An antibody against this bacterial anti-sigma factor antagonist faces a chemically mixed surface, where hydrophobic side chains lie among hydroxyls and charges. Covering the former is generally favorable, but taking water away from the latter costs energy unless they find new partners.

Target sequence: MFQEFSVVDNEVQVTLTGSIYVEEATAIRAKLIEYIDQGFRRFVITMQNVDYIDSSGLGVLVAVQKRAVQNGGGVAIKGIQGIVKELFELTRLNKVFEIL

Starting antibody Fv: VH: QVQLVQSGAEVKKPGSSVKVSCKASGGIYILLPTSWVRQAPGQGLEWMGWIDHYGRRTNYAQKFQGRVIITADESSNTAYMELNSLKSEDTAVYYCAKALLILDEEDMELFWIFGGIWGQGTMVTVSS VL: DIVLTQTPLSLPVSLGDQASISCRSSQSLEDEDGNNYLHWYLQKPGQSPKLLIYKASNRFSGVPDRFSGSGSGTDFTLKISRVEAEDLGVYFCSQQEEETPATFGAGTKLELK

This is the structural model for those sequences.
Amino acid sequence: MFQEFSVVDNEVQVTLTGSIYVEEATAIRAKLIEYIDQGFRRFVITMQNVDYIDSSGLGVLVAVQKRAVQNGGGVAIKGIQGIVKELFELTRLNKVFEIL
Amino acid sequence: QVQLVQSGAEVKKPGSSVKVSCKASGGIYILLPTSWVRQAPGQGLEWMGWIDHYGRRTNYAQKFQGRVIITADESSNTAYMELNSLKSEDTAVYYCAKALLILDEEDMELFWIFGGIWGQGTMVTVSS
Amino acid sequence: DIVLTQTPLSLPVSLGDQASISCRSSQSLEDEDGNNYLHWYLQKPGQSPKLLIYKASNRFSGVPDRFSGSGSGTDFTLKISRVEAEDLGVYFCSQQEEETPATFGAGTKLELK
């Protein structure tokens, strides 16, 4: 599991690679909450190279979306494909997030 | 919407085995846990066990431990339940059921519900 | 295992009646956030079970608003405000906690007098 974070024009850009289970989800959550606590509210999460995400990982994305929207921003998801795209459609998360 | 289509009714003799299939239409439902539940005529629902294919775990109800084998085939998007050493009291309708991951939009919370989608049922009759 | 006790087992009604079905759990189904993981299913004659209510009180998609669930902890109730012919069948409560085998109540048959 690889994760990379950067900030461009007050937008947090996240790249996730590999599979996301509870341990990976916990680490991702901790980092994203740090950005939210610093006042960031716009997030782009690139998932092109994510092979699988379980309910823990999906829950983190939803929790961050909730916090970002409360602060007047939001989360965009970029590059979902394969099983991850099917999970987003199955859970209707493709209607919750902006999909790039 | 996902549909679960089970194999057809079977008539079996005591001491034999049955293997019931459950094929999901659309999407890759092998990712979602599959449970098997049976219902004897005029009786309630009895949970038999489940498979979480990507978690690589199976769990069987104590009553069926040693007689039931639950498997899944990712390539065909199909789950199976095999029940061995059949007895007349195993006569029942056998259901497969998938867990659903539900988004509660008011709370923005995801949670699992077992049995959100059920197959049509497979009647297995065990008689001499 | 968690035992669910439903009462009554048979509930004769006339169309238009209010119906009330009870489910009691051998242990609390409430988590630390106040969520109660008790669900209700209806099995109409000749059909597979269908989900009606999840987490004690939430109607599943497409379920008419004459169905309502309530309760917490160990005591739960399903109510139908005005019974219609399509509501006849067997109602099951179920608990579904992670790590614990799912269990069902014995069922309550809602039938015409």

All structures here are modelled and all effects on binding are predicted from them, not measured. HC and LC mark the antibody's heavy and light chains, and residues without a prefix belong to the target. Numbering runs sequentially along each chain.

Problem: HC G27 grazes E86, HC Y29 rests on L90, and HC L103 in CDR-H3 lies against L93 and V96. Do HC G27I, HC Y29L and HC L103P improve complementarity?

Solution: No, predicted binding worsens, and the starting design stays. No reliable pose emerges, so contacts cannot explain the result, though proline may distort CDR-H3.

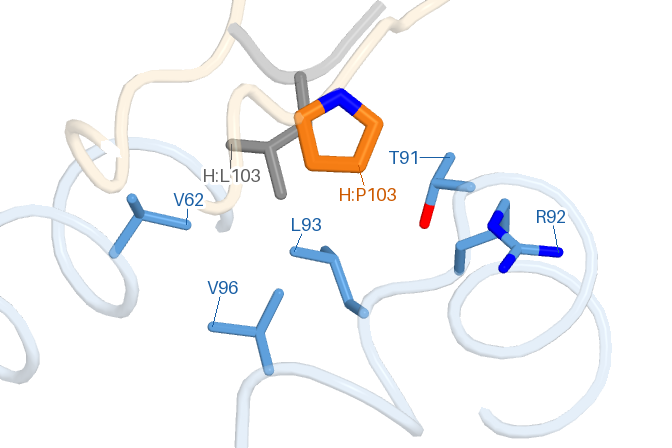
HC L103P near T91, R92, L93 and V96, with the old side chain gray, the new one orange and target residues blue. In every panel, a dashed line is a polar contact in that particular model; the discussion ignores those that don't recur across predictions.

Problem: In CDR-H1, HC G27 brushes E86, while HC L31 contacts Y52, I83 and L87. Is a design with HC G27A and HC L31R worth pursuing?

Solution: Not for binding, which is predicted to be unchanged, so it is set aside. HC A27 has no lasting contact, HC R31 keeps only Y52, and HC I28 leaves E86. These losses apparently cost little.

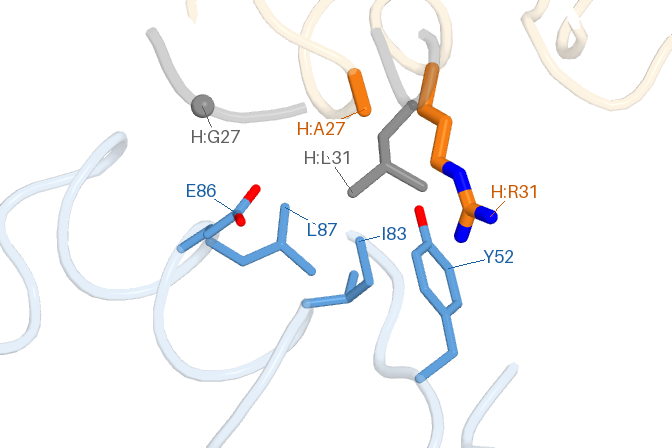
HC L31R and HC G27A with Y52, I83, E86 and L87.

Problem: HC L31 meets Y52, I83 and L87, and HC L32 meets L90. Is the antibody a worse binder after HC L31Y and HC L32I?

Solution: No, it is expected to bind about the same, and the starting design remains. HC Y31 retains Y52 and I83, and HC I32 retains L90, suggesting that these side chains do much the same job.

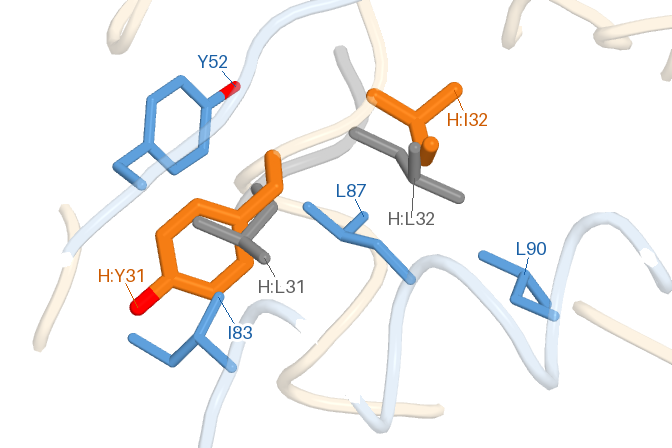
HC L31Y and HC L32I with Y52, I83, L87 and L90.

Problem: HC W112 in CDR-H3 presses against S55 and hydrogen-bonds to it, while LC D33 and LC E99 have no steady partners. With HC W112L, LC D33E and LC E99Y, would the complex be more or less stable?

Solution: More stable, by prediction, and all three mutations carry forward. HC L112 still touches S55, LC Y99 in CDR-L3 supplies the hydrogen bond, and LC E33 just reaches R29. Elsewhere, HC D52 hydrogen-bonds to Y52 and HC Y54 meets I83, as HC L31 leaves both. The gain may reflect this wider rearrangement.

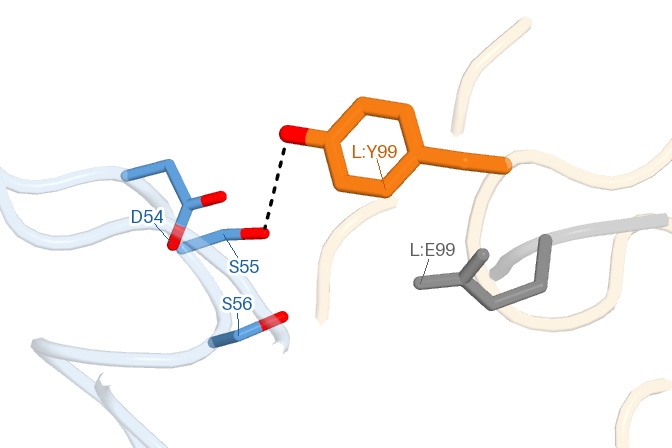
LC E99Y near D54, S55 and S56, with the old binder overlaid on the new pose.

Problem: In CDR-H3, HC E105 skims R92 and HC M108 lies against K66 and V96, while LC Y37 has no stable contact. Can HC E105I, HC M108L and LC Y37L be regarded as beneficial?

Solution: Yes, they are predicted to help, giving a new best design so far. The mutated positions contact the target as before, but HC L103 gains R92 and LC Y99 loses its bond to S55. Better CDR-H3 packing may outweigh that loss.

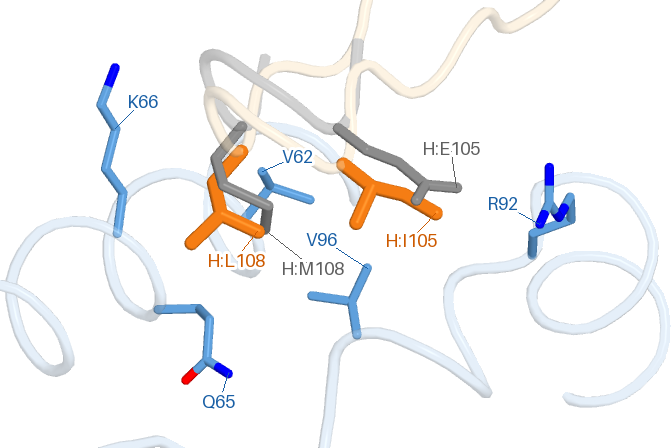
HC M108L and HC E105I with V62, Q65, K66, R92 and V96.

Problem: HC R56 contacts and hydrogen-bonds to Y21, HC E109 forms a salt bridge with K66, and HC L112 now only grazes S55. Do HC R56G, HC E109S and HC L112P render the antibody less effective?

Solution: Yes, predicted binding is far weaker, and the design is dropped. HC G56 and HC P112 lose hold of the target, and HC S109 merely brushes V62. The pose shifts, and new contacts, including a bridge from HC D107 to K66, apparently fail to replace the lost polar interactions.

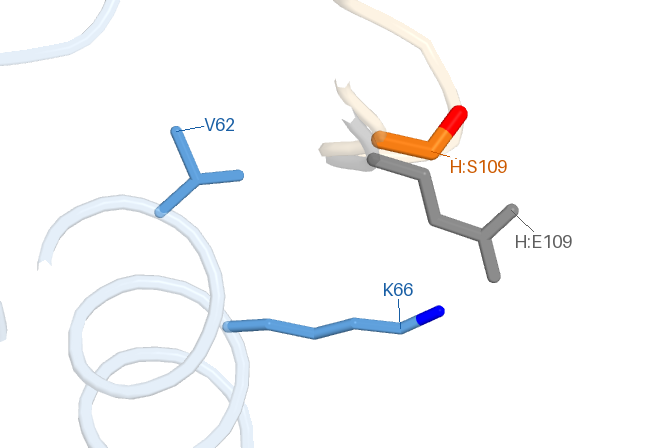
HC E109S with V62 and K66.

Problem: Neither HC I30 nor HC P33 in CDR-H1 touches the target consistently. Do HC I30K and HC P33E improve the fit at the interface?

Solution: Yes, computed binding improves, and both are kept. HC E33 hydrogen-bonds to S55, while HC K30 remains free. In a shifted pose, HC I28 gains T91, HC L31 gains E86, and HC D52 hydrogen-bonds to Y21. Partnering the serine may help, as may removing proline's backbone constraint, but neither mutation is tested alone.

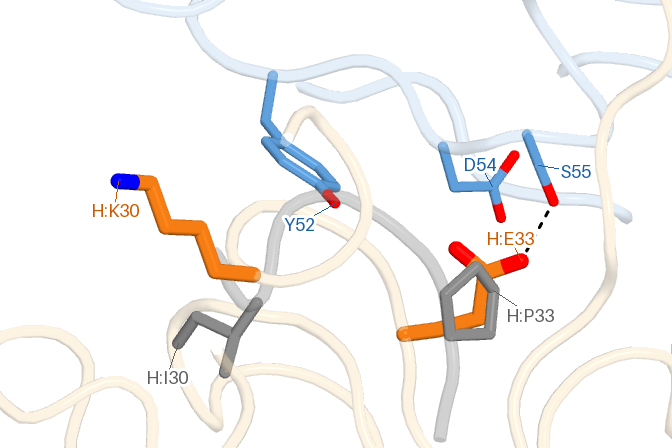
HC P33E and HC I30K near Y52, D54 and S55, with the old binder overlaid on the new pose.

Problem: HC H53 in CDR-H2 rests on Y52, HC L101 lightly touches S55 and T91, and LC E33 skims R29 and R67. Is the variant with HC H53L, HC L101I and LC E33D worth pursuing?

Solution: No, it is predicted to bind far worse and is discarded. HC L53 only grazes Y52 and I83, as HC I101 does L58 and T91. LC D33 gains a salt bridge with R29, but looser packing against Y52 may matter more.

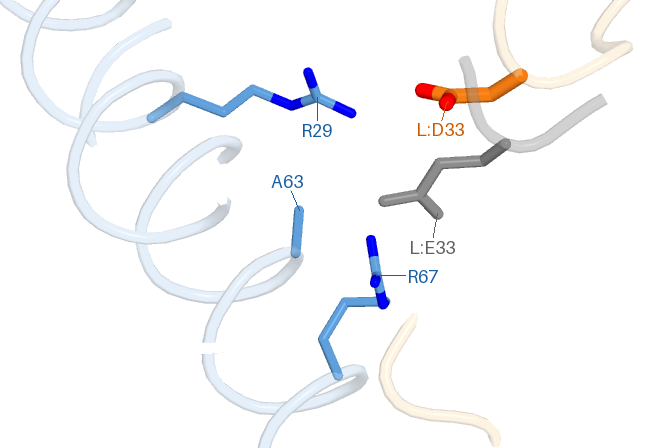
LC E33D with R29, A63 and R67.

Problem: HC R57 in CDR-H2 lies on Y21 and forms salt bridges with E23 and E24. LC E32 in CDR-L1 pairs with R29, and LC E98 brushes V22 and T26. After HC R57Y, LC E32Y and LC E98T, is this a worse binder than the best design so far?

Solution: Yes, modelled binding is worse, so none is kept. HC Y57 holds Y21, LC Y32 disengages, and LC T98 meets S56. The likely cost is the lost salt bridges, which neutral tyrosines cannot make.

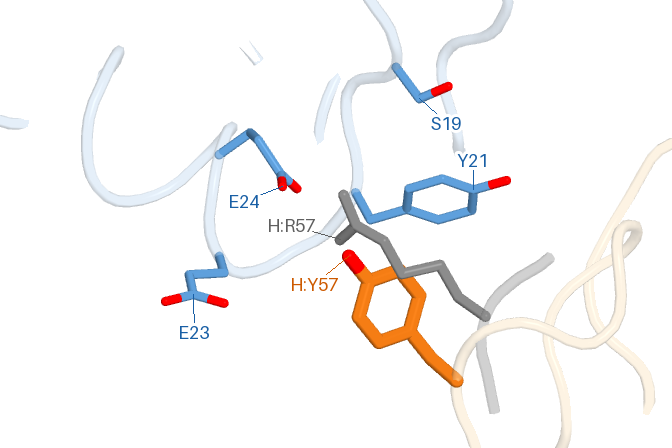
HC R57Y with S19, Y21, E23 and E24.

Problem: HC G27 grazes L90, HC R56 forms a salt bridge with D51, and the backbone of HC D107 hydrogen-bonds to K66. Would HC G27P, HC R56Y and HC D107E make the complex more or less stable?

Solution: Less stable, as computed, and the design is set aside. HC E107 keeps the backbone bond, but HC Y56 only brushes Y21 and HC P27 has no steady partner. HC I28 leaves L87, L90 and T91. Losing that packing and the D51 bridge probably outweighs a new bridge from HC K30 to E86.

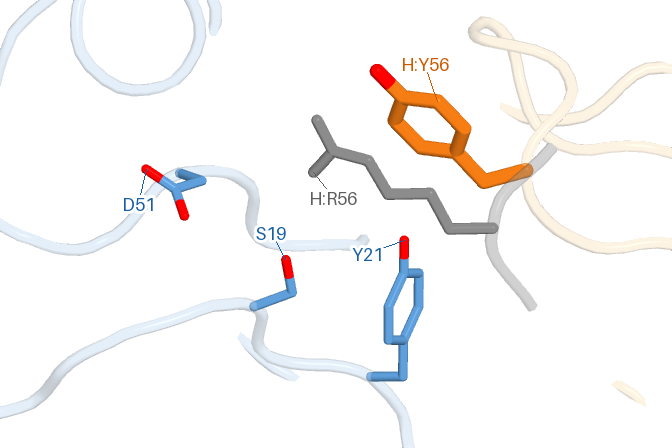
HC R56Y with S19, Y21 and D51.

Problem: HC L32 lightly touches Y52, S55 and L87, HC L103 nestles against R92, L93 and V96, and LC E33 skims R29 and R67. Are HC L32Y, HC L103A and LC E33R beneficial for engaging the target?

Solution: No, they are predicted to be highly detrimental and are dropped. HC Y32 and LC R33 make no lasting contact, and HC A103 has only a backbone-to-backbone hydrogen bond with T91. The pose moves, taking HC L31 off I83 and E86. Alanine is plausibly too small for its patch, and arginine may be repelled near R29.

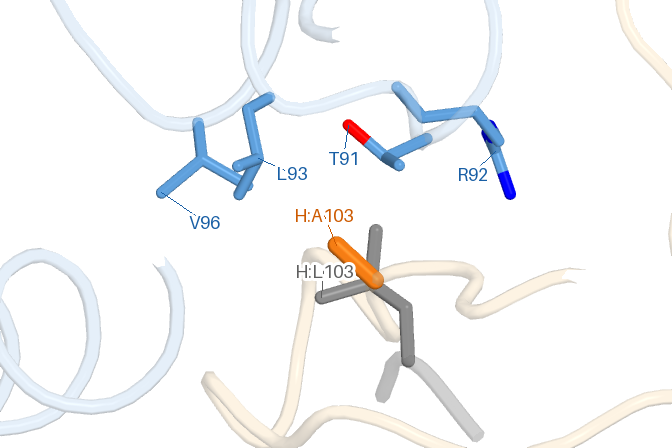
HC L103A with T91, R92, L93 and V96.

Problem: HC A99 in CDR-H3 and LC E97 in CDR-L3 lack steady target contacts, while HC D107 bonds to K66 through its backbone. Do HC A99L, HC D107E and LC E97L make the antibody less effective?

Solution: No, it is predicted to be more effective and becomes the best design so far. HC L99 just reaches S55, HC E107 preserves the backbone bond, LC L97 stays off the target, and LC Y99 leaves V22. These small changes do not explain the gain.

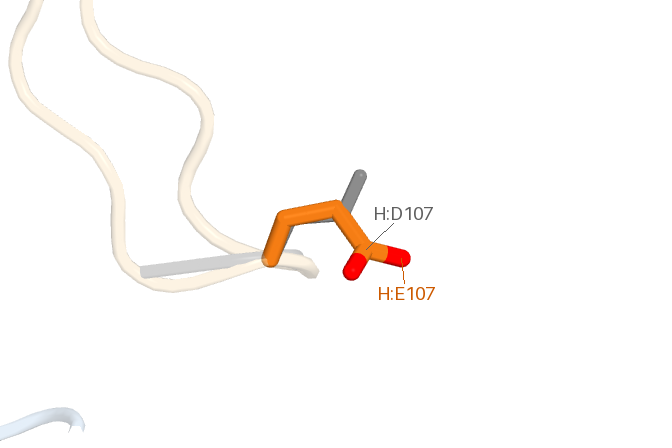
HC D107E, with no target residue near enough to be drawn.

Problem: LC E32 forms a salt bridge with R29, whereas HC G55 in CDR-H2 and LC A102 have no regular partners. Do HC G55S, LC E32L and LC A102Y improve complementarity?

Solution: No, predicted binding worsens greatly, and none carries forward. HC S55 meets Y21, LC L32 lies against R29 without pairing its charge, and LC Y102 stays free. HC D52 approaches the like-charged D54, and CDR-H1 loses contacts with Y52, E86 and L87. Poorer electrostatics and packing may both contribute.

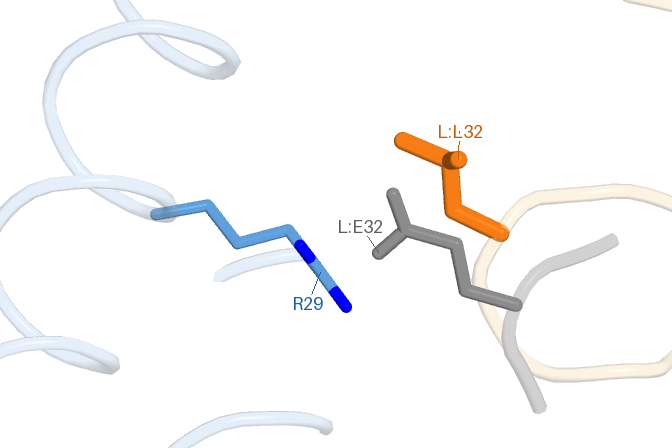
LC E32L with R29.

Problem: HC I28 sits against L87, L90 and T91, and LC E32 pairs with R29. Is a design with HC I28T and LC E32L worth pursuing?

Solution: No, it is expected to bind worse and is discarded. HC T28 keeps only L90, LC L32 has no stable contact, and HC R57 loses its bridge to E24. Threonine may be too small and polar here, though its effect cannot be separated from the lost charge pairs.

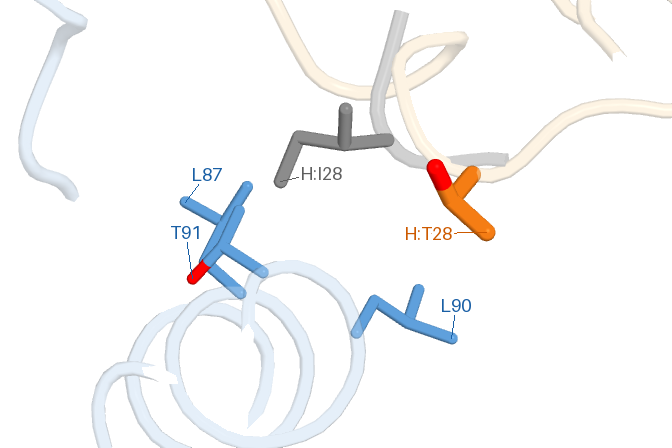
HC I28T with L87, L90 and T91.

Problem: HC E33 hydrogen-bonds to S55 beside the like-charged D54, HC R57 engages Y21, E23 and E24, and the backbone of HC E107 bonds to K66. Is the antibody a worse binder after HC E33Y, HC R57K and HC E107D?

Solution: Yes, far worse by prediction, so the design is dropped. HC Y33 contacts Y21 and hydrogen-bonds to D54 in place of S55, HC K57 keeps only Y21, and HC D107 scarcely reaches K66. Lysine preserves the charge but not the salt bridges, suggesting that arginine's reach and broad guanidinium group matter.

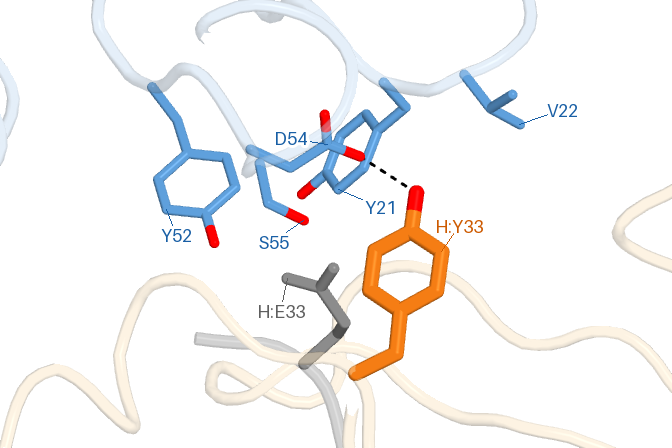
HC E33Y with Y21, V22, Y52, D54 and S55.

The best design overall is predicted to bind far better than the start. It carries HC I30K, HC P33E, HC A99L, HC E105I, HC D107E, HC M108L and HC W112L, together with LC D33E, LC Y37L, LC E97L and LC E99Y.

Final sequence: VH: QVQLVQSGAEVKKPGSSVKVSCKASGGIYKLLETSWVRQAPGQGLEWMGWIDHYGRRTNYAQKFQGRVIITADESSNTAYMELNSLKSEDTAVYYCAKLLLILDIEELELFLIFGGIWGQGTMVTVSS VL: DIVLTQTPLSLPVSLGDQASISCRSSQSLEDEEGNNLLHWYLQKPGQSPKLLIYKASNRFSGVPDRFSGSGSGTDFTLKISRVEAEDLGVYFCSQQLEYTPATFGAGTKLELK

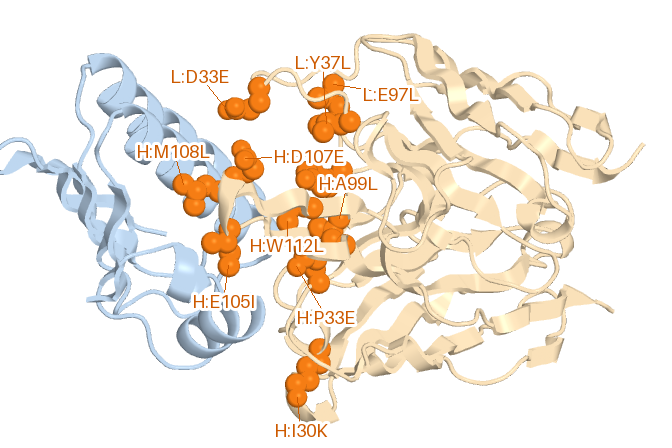
The final complex, with the target pale blue, the binder pale orange and side chains that differ from the start as orange spheres.

Because mutations come in groups, preferences at single positions are inferences. The predictions favor aliphatic side chains along the target's helices: HC I28 on L87, L90 and T91, HC L103 on L93 and V96, HC L108 on Q65, K66 and V69, and HC L110 on L58, G59 and V62. Around Y52 they favor the rings of HC H53 and HC Y54, and at S55 a hydrogen-bond partner such as HC E33, even with D54 nearby.

They also favor matched charges: arginines at HC R56 for D51 and HC R57 for E23 and E24, and glutamates at HC E109 for K66 and LC E32 and LC E33 for R29. HC L31 tolerates other large side chains, at least in the starting pose. The changes to avoid are removing those charge pairs, shrinking HC I28 or HC L103, and introducing proline into the contacting loops, all of which appear only in designs predicted to bind worse.